The target is a thioredoxin domain-containing protein from Aquificaceae.

Target sequence: MWEGFEELTDKDIYDRAISGDKPAVVIFIKPEDPENERWFSLFSRLQRLYGDKVNFFYMDTSKTTSYQDLGIFVFPTVLYFRDTMELDRHDYFPSEEEVERSIRRLLRL

Starting antibody Fv, with each chain numbered sequentially: VH: QVQLVESGPGRVKPSQTLSLTCTVSGDSISSYGIAWNWIRQPAGKELEWIGRIDYLDYTAYNPSLKSRVTISVDRSKNEFSLTLNSVTAADTAVYFCGRLVNLDGIQYWGQGTLVTVSS VL: AIQMTQSPSTLSASVGDRVTITCRASQDIIAYLAWYQQKPGKAPKLLIYDASNLESGVPTRFSGSGSGTEFTLTISSLQPDDFASYYCQQLLKYSTFGRGTKVEIK

Predicted starting complex, target first:
Amino acid sequence: MWEGFEELTDKDIYDRAISGDKPAVVIFIKPEDPENERWFSLFSRLQRLYGDKVNFFYMDTSKTTSYQDLGIFVFPTVLYFRDTMELDRHDYFPSEEEVERSIRRLLRL
Amino acid sequence: QVQLVESGPGRVKPSQTLSLTCTVSGDSISSYGIAWNWIRQPAGKELEWIGRIDYLDYTAYNPSLKSRVTISVDRSKNEFSLTLNSVTAADTAVYFCGRLVNLDGIQYWGQGTLVTVSS
Amino acid sequence: AIQMTQSPSTLSASVGDRVTITCRASQDIIAYLAWYQQKPGKAPKLLIYDASNLESGVPTRFSGSGSGTEFTLTISSLQPDDFASYYCQQLLKYSTFGRGTKVEIK
């Protein structure tokens, strides 16, 4: 389902997303959640526009615990990182305009 | 309204450890999207960024100071602190704490505290 | 580390003058740049964030421009309250400040 997105584990989220060389969008999911399809559809459109400048990841919260330290209690949730800083989050299904605004903020566009 | 207040000794002997605390009111030290900074300024000289810590305890330190610097958070007291080891006279400065949001800029600063390194 | 080259180091000007201060980054910092004003014995005050956004409560005679490696702070008509030191700060990676510009009475 998550074509073009890399799966993160507890061992690599810091190096690849939080402190990575590019800004990162990380979607925290529960497997088999019906909501996953519309979240994937939305973020895939943004990944096609910004995927060369922003890395897109997902994290399966049935296999990981990092979401707890990040204060994530609603799923799906998306977090936006640059240079170890969380710059934004959506713990609800965002509009495409909201996602693009957050991505453009990561890129200072 | 957010307020930051530096506290600690005004004088430290050479080779000792400088320890400062910044007390935060009007905001939680654990707020998402926020990083807590230490900056210093020797008398009549430029500002020098020391480092920052965010709500996940991720730190970034000035490479020229990294071997001597630790920044940490005490969430129960709503404070963050600076430890600088092995000080010399070159570490004499006014020390500021600051609140950074979204990598935009430091909107809230403490008033600053002078630390003098002398025998 | 990203070096910030700020110029001039000292600037003499009169009330009413247009003042321009520049910062050059040794690497592309996009728009991760802030400008500060500092008066003696005081903490710095944020003027401009994100290279060009005016901080709330800052007079509109202050403006910022630039992106990438070249940045400018402009004061369109210098006022008595504007005689101070000015610093740029890059906010990527390991943050660094410019060395400052002291704006003095001519």

All structures and binding effects here come from computation rather than measurement.

## Design 1

Engagement of the target by the variant with heavy R52L, heavy L100E and light L92Y is predicted to wane sharply. In the starting design, heavy R52 in CDR-H2 hydrogen-bonds to the backbone of target D83, which a leucine side chain cannot do. Heavy L100 grazes target M85, and light L92 rests against target R82. The variant has no reliable placement, so the individual effects stay hidden.

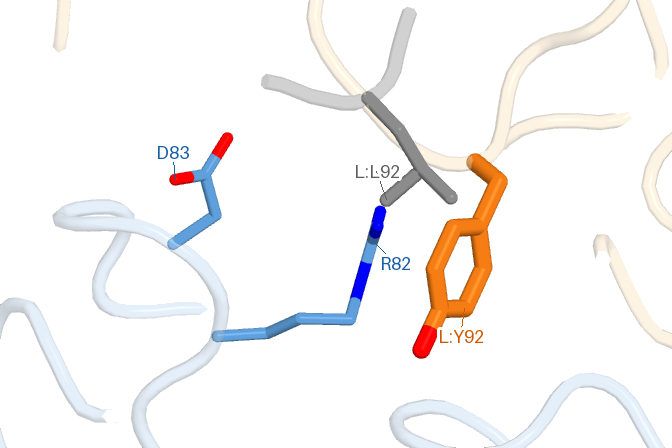
Light L92Y near target R82 and D83, with the old side chain gray, the new one orange and target residues blue. Dashes in these pictures mark polar contacts in a single prediction; some don't hold up in repeat predictions, and the text doesn't count them.

## Design 2

The variant with heavy G33N, heavy L103R and light Y32G is expected to show far weaker binding than the running best, with no dependable pose. Heavy L103 in CDR-H3 ordinarily lies against target R82, M85 and L87, where arginine would bring like charges together. Glycine removes the light Y32 ring that touches target R82 and R108. Heavy G33 has little contact to lose.

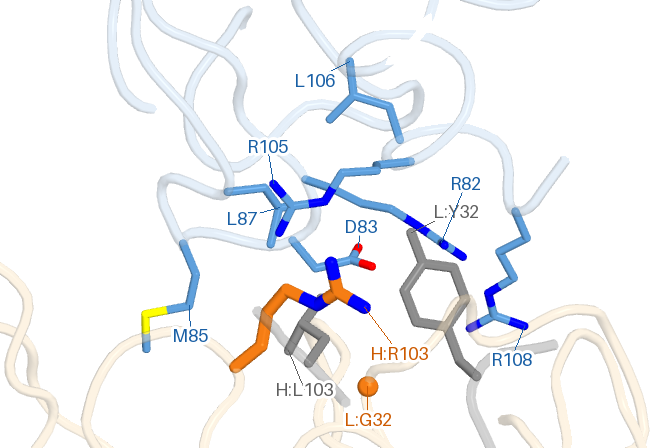
Heavy L103R and light Y32G with target R82, M85, L87 and R108.

## Design 3

Incorporating heavy Y32F and heavy L100N is predicted to reduce affinity greatly. Heavy Y32 in CDR-H1 leans on target G71 and R89 and loses only its hydroxyl, while heavy L100 scarcely reaches target M85. These contacts do not explain why the modelled complex becomes so uncertain.

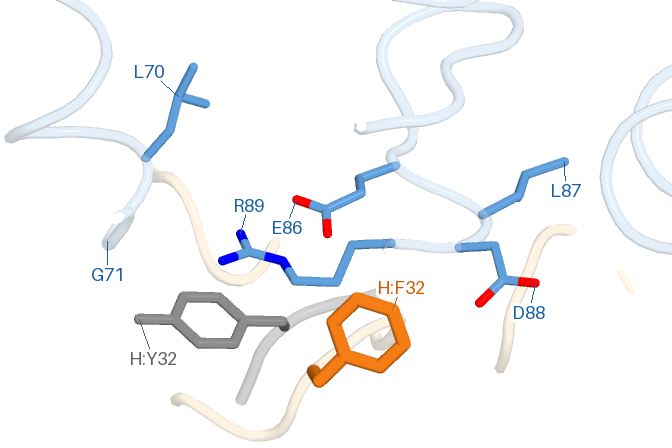
Heavy Y32F near target G71, E86 and R89.

## Design 4

With heavy Y58D and heavy N102V, predicted binding suffers badly, and no clear pose emerges. Heavy Y58 covers target Y14 and I18, a hydrophobic helical patch that probably suits a short, charged aspartate poorly. Heavy N102 touches target L87 and hydrogen-bonds to target R108 through its backbone, which a branched valine might distort.

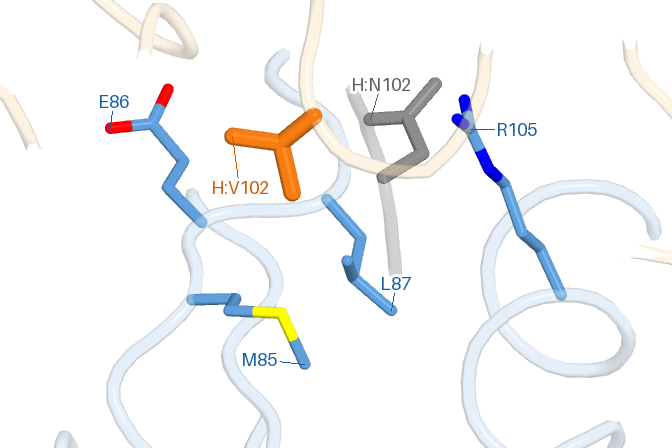
Heavy N102V near target M85, L87 and R105.

## Design 5

Predicted engagement by the variant with heavy A35L, heavy Y58F and light D50L falls steeply, leaving its position unresolved. Leucine may crowd the spot where the small heavy A35 meets target M85, and it cannot reproduce the salt bridge from light D50 to target R108. Heavy F58 retains a ring, making it the mildest change chemically.

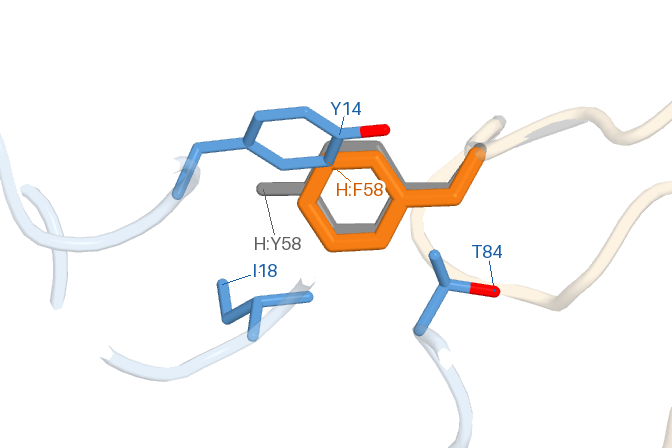
Heavy Y58F near target Y14, I18 and T84, with the variant laid onto the earlier design's pose.

## Design 6

The variant with heavy G33L and light L92F is expected to bind far more strongly than the running best. Heavy L33 reaches L87 on the target strand, supplying hydrophobic contact that glycine cannot. Light F92 in CDR-L3 stays against target R82 and adds a backbone hydrogen bond to it.

Elsewhere, heavy Y32 gains a hydrogen bond to target E86 and heavy R52 a salt bridge to target D83, although some contacts lapse, including the light K93 backbone bond to target D83. The interface appears to settle differently as a whole. Both mutations carry forward in the new running best.

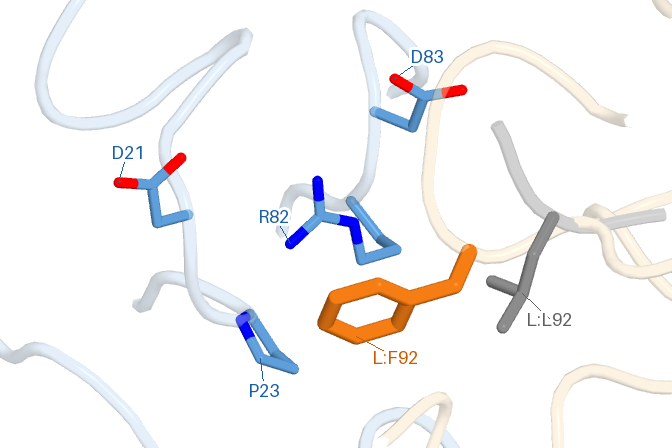
Light L92F near target R82 and D83.

## Design 7

Incorporating heavy D54S and light Y32D is predicted to reduce affinity severely. Heavy 54 only skims target T84 and M85 before and after. Light D32 forms salt bridges with target R82 and R108 but gives up the tyrosine's hydrogen bond to the target L106 backbone, and light F92 loses hold of target R82. Complementary charge seems a poor substitute for the ring and its hydroxyl.

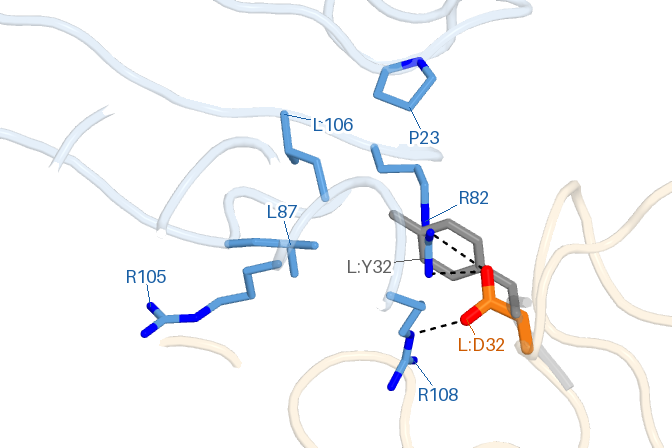
Light Y32D among target R82, L106 and R108.

## Design 8

For heavy R52L with light Y32H, predicted binding deteriorates greatly, and the antibody cannot be placed reliably. In the running best, heavy R52 pairs with the charge of target D83 and hydrogen-bonds to its backbone and to target T84. Leucine offers none of this. Histidine at light 32 is probably too short to reach the target L106 backbone.

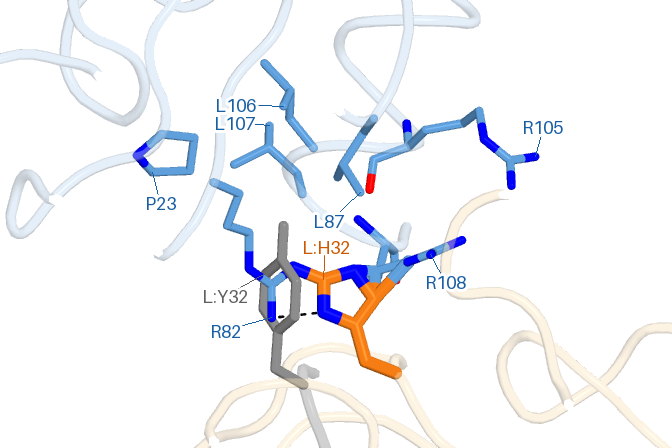
Light Y32H among target R82, L106 and R108.

## Design 9

Engagement by the variant with heavy Y32F and heavy L103Y is predicted to wane drastically, with no trustworthy pose. Phenylalanine lacks the hydroxyl with which heavy Y32 can bond to target E86. Tyrosine at heavy 103 may, like arginine earlier, be too large and polar for the space among target R82, M85 and L87.

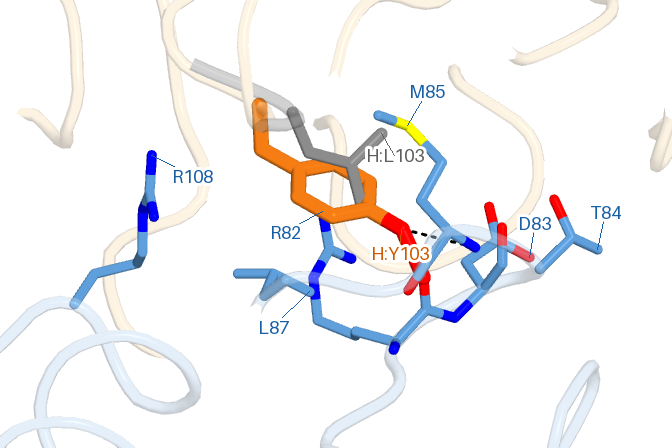
Heavy L103Y among target R82, M85 and L87.

## Design 10

The variant with heavy L33S, heavy R52Y and heavy A60Y is expected to show much weaker binding than the running best. Heavy S33 trades contact with target L87 for a hydrogen bond to the target E86 backbone, and heavy L103 also leaves target L87. Heavy Y52 still hydrogen-bonds to target D83 but has no charge to pair with it. New packing by heavy Y60 on target Y14 and T84 apparently cannot compensate.

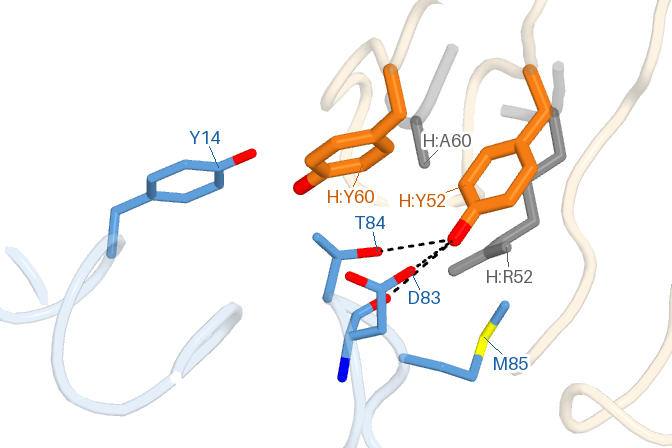
Heavy R52Y and A60Y with target Y14, D83, T84 and M85.

## Design 11

Incorporating heavy Y55H, heavy Y58F and light Y94G is predicted to boost affinity. Heavy F58 keeps the tyrosine's contacts with target Y14, I18 and L70, suggesting that the hydroxyl is dispensable, and heavy L56 regains target L70. Light G94 preserves a backbone hydrogen bond to target D83, which needs no side chain. Heavy H55, however, loses the tyrosine's hydrogen bonds to target E86, so the contacts do not readily explain the gain. All three mutations join the running best.

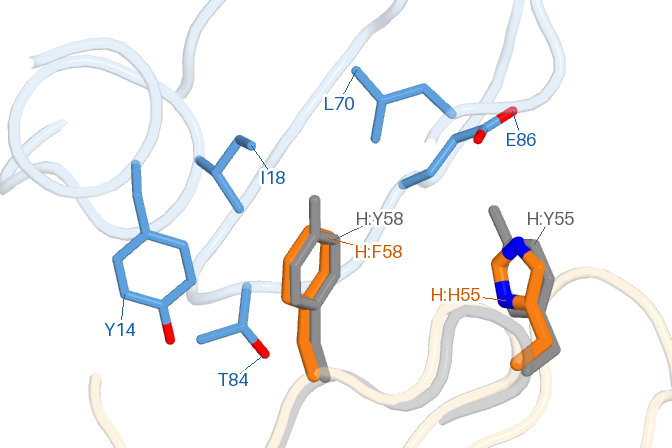
Heavy Y58F and Y55H with target Y14, I18, L70 and E86.

## Design 12

With heavy Y32K and light A31R, predicted binding suffers. Heavy K32 loses the tyrosine's hold on target E86 and sits close to target R89, where repulsion is likely. Light R31 touches target R108 just as alanine does, adding positive charge without a new partner. Heavy N102 also slips off target L87.

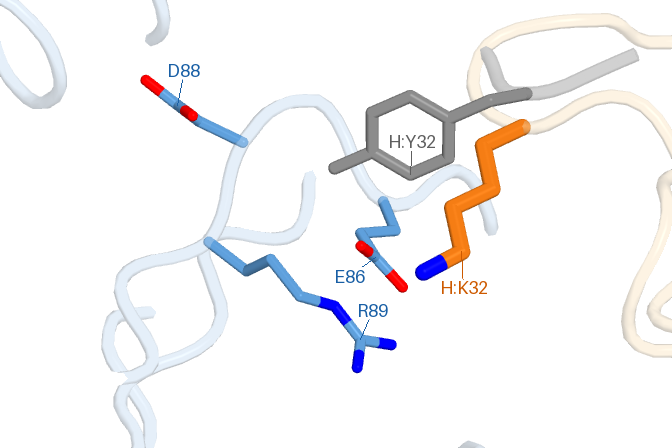
Heavy Y32K near target E86, D88 and R89.

## Design 13

Modelled engagement by the variant with heavy Y32R, heavy F58L and light K93N wanes. Heavy R32 forms a salt bridge with target E86 but, like lysine, lies near the positive target R89. Heavy L58 touches target Y14 and T84 while losing I18 and L70, and light N93 forfeits the lysine's salt bridge to target D21. Any of these could contribute.

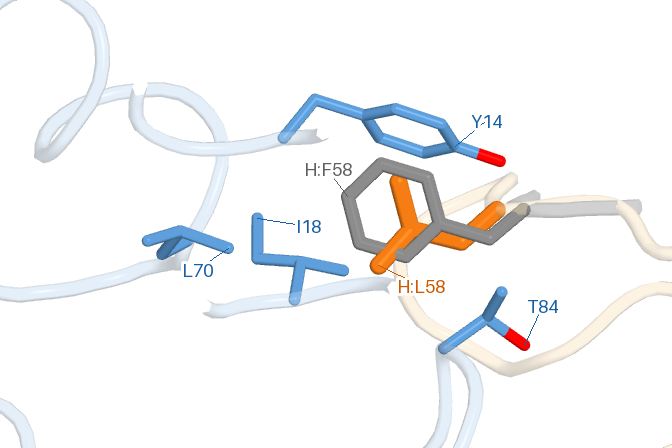
Heavy F58L near target Y14, I18, L70 and T84.

## Design 14

The variant with heavy Y32L, heavy N102H and light F92L is expected to bind far more weakly than the running best. Heavy L32 finds no lasting contact, though heavy L33 and H55 move onto target E86. Light L92 still touches target R82 but without the backbone hydrogen bond. Heavy H102 keeps the asparagine's contacts, so the other mutations are likelier causes.

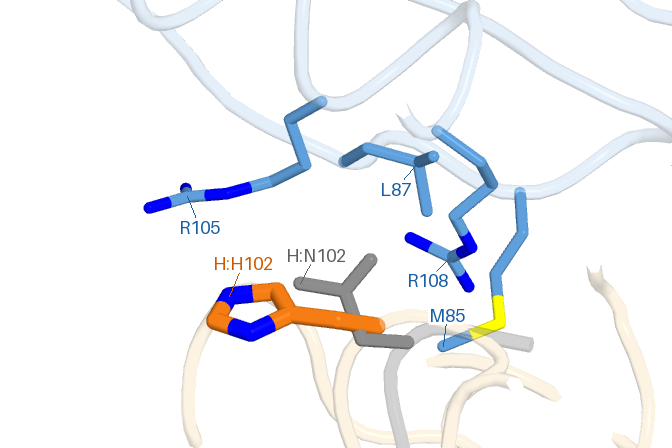
Heavy N102H near target L87, R105 and R108.

## Design 15

Incorporating heavy L33N and light F92L is predicted to reduce affinity. Heavy N33 still meets target L87, but a polar amide is probably a poorer partner for that hydrocarbon. Light L92 again lacks the backbone bond to target R82, and light I30 again leaves target L107, hinting that phenylalanine helps position the light-chain loops.

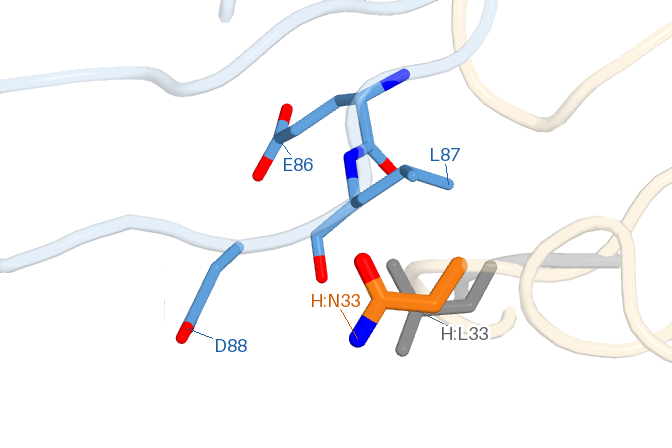
Heavy L33N near target E86, L87 and D88.

## Design 16

For heavy H55Y with light Y32W, predicted binding drops sharply. Heavy Y55 restores a hydrogen bond to target E86. Light W32 still lies against target R82 and R108 but makes no bond to the target L106 backbone. Since an earlier running best accommodates heavy Y55, tryptophan is the likelier liability, suggesting that a ring alone is insufficient here.

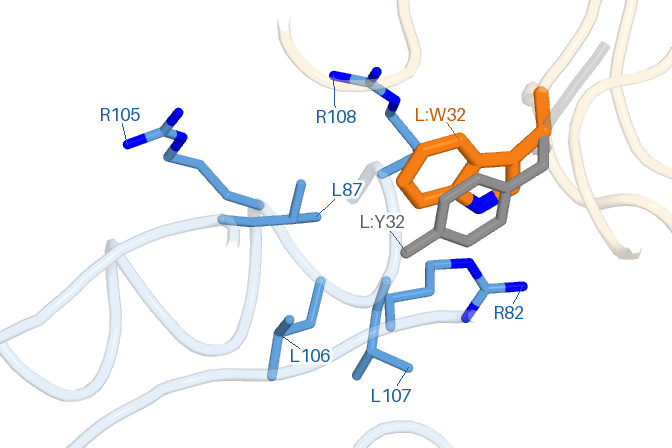
Light Y32W among target R82, L106 and R108.

## Design 17

Engagement by the variant with heavy L33F, heavy L56I and light D50Y is predicted to wane greatly. Heavy F33 spreads over target E86, L87 and D88, while neighboring heavy Y32 loses target E86, perhaps displaced by the bulkier ring. Light Y50 replaces the salt bridge to target R108 with a hydrogen bond. Heavy I56 touches target L70 as leucine does.

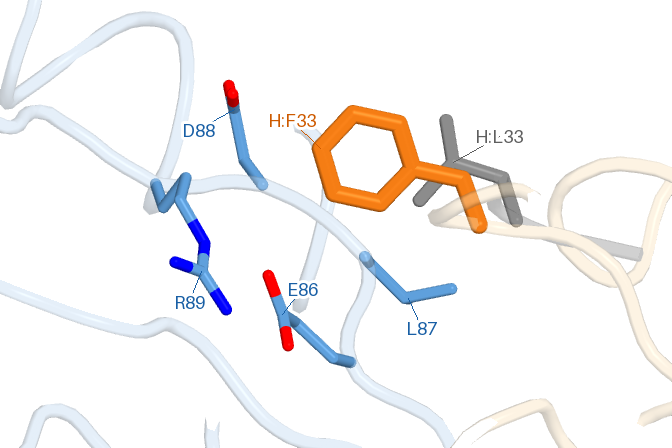
Heavy L33F along target E86, L87 and D88.

## Design 18

The variant with heavy D54G and heavy D104E is expected to show stronger binding than the running best. The contacts do not explain this. Heavy G54 largely withdraws from target M85, heavy E104 loses the aspartate's salt bridge to target R108, and heavy F58 and N102 lose target L70 and L87, respectively. Both mutations are kept.

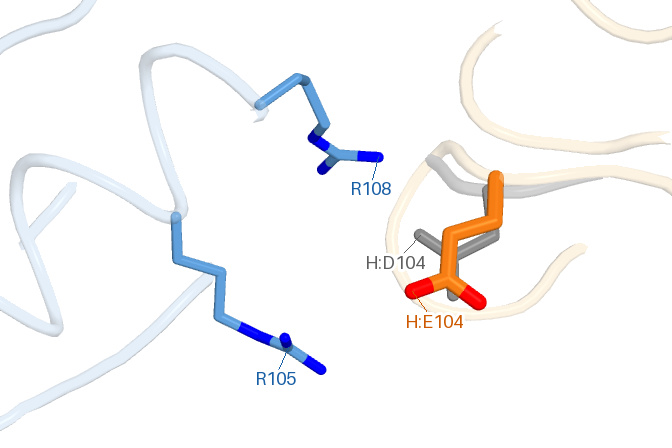
Heavy D104E near target R105 and R108.

## What the predictions favor

Design 18 is the best overall, with a confidently modelled interface and far stronger predicted binding than the start. It carries heavy G33L, D54G, Y55H, Y58F and D104E, and light L92F and Y94G.

Final sequence: VH: QVQLVESGPGRVKPSQTLSLTCTVSGDSISSYLIAWNWIRQPAGKELEWIGRIGHLDFTAYNPSLKSRVTISVDRSKNEFSLTLNSVTAADTAVYFCGRLVNLEGIQYWGQGTLVTVSS VL: AIQMTQSPSTLSASVGDRVTITCRASQDIIAYLAWYQQKPGKAPKLLIYDASNLESGVPTRFSGSGSGTEFTLTISSLQPDDFASYYCQQLFKGSTFGRGTKVEIK

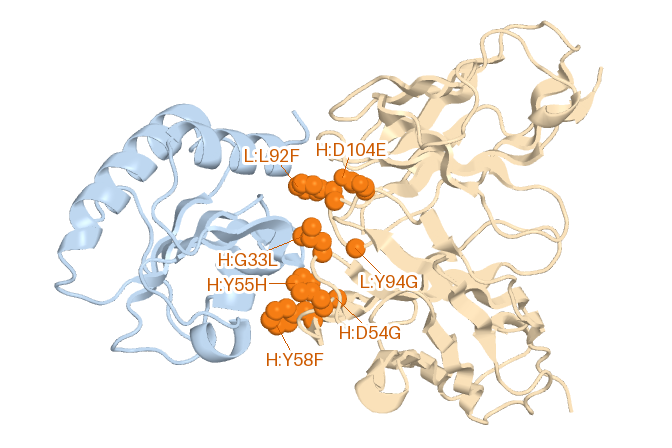
The final complex, with the target pale blue, the binder pale orange and side chains that differ from the start as orange spheres.

Because mutations always arrive in groups, individual preferences remain inferences. On target M85 and L87, the predictions favor modest hydrophobic side chains: alanine at heavy 35 and leucine at heavy 33 and 103. Target Y14 and I18 suit an aromatic ring at heavy 58. Polar partners flank this core, with arginine at heavy 52 for target D83 and tyrosine at heavy 32 for target E86.

Around target R82 and R108, the predictions favor phenylalanine at light 92, aspartate at light 50 and tyrosine at light 32, which also reaches the target L106 backbone. Backbone hydrogen bonds from heavy 102 and 103 and light 92 and 94 complete the interface.

The changes to avoid are positive charge near target R89, polar or oversized residues against target L87, loss of charge at heavy 52 or light 50, and replacement of the tyrosine at position 32 of either chain, even when the substitute offers a new salt bridge.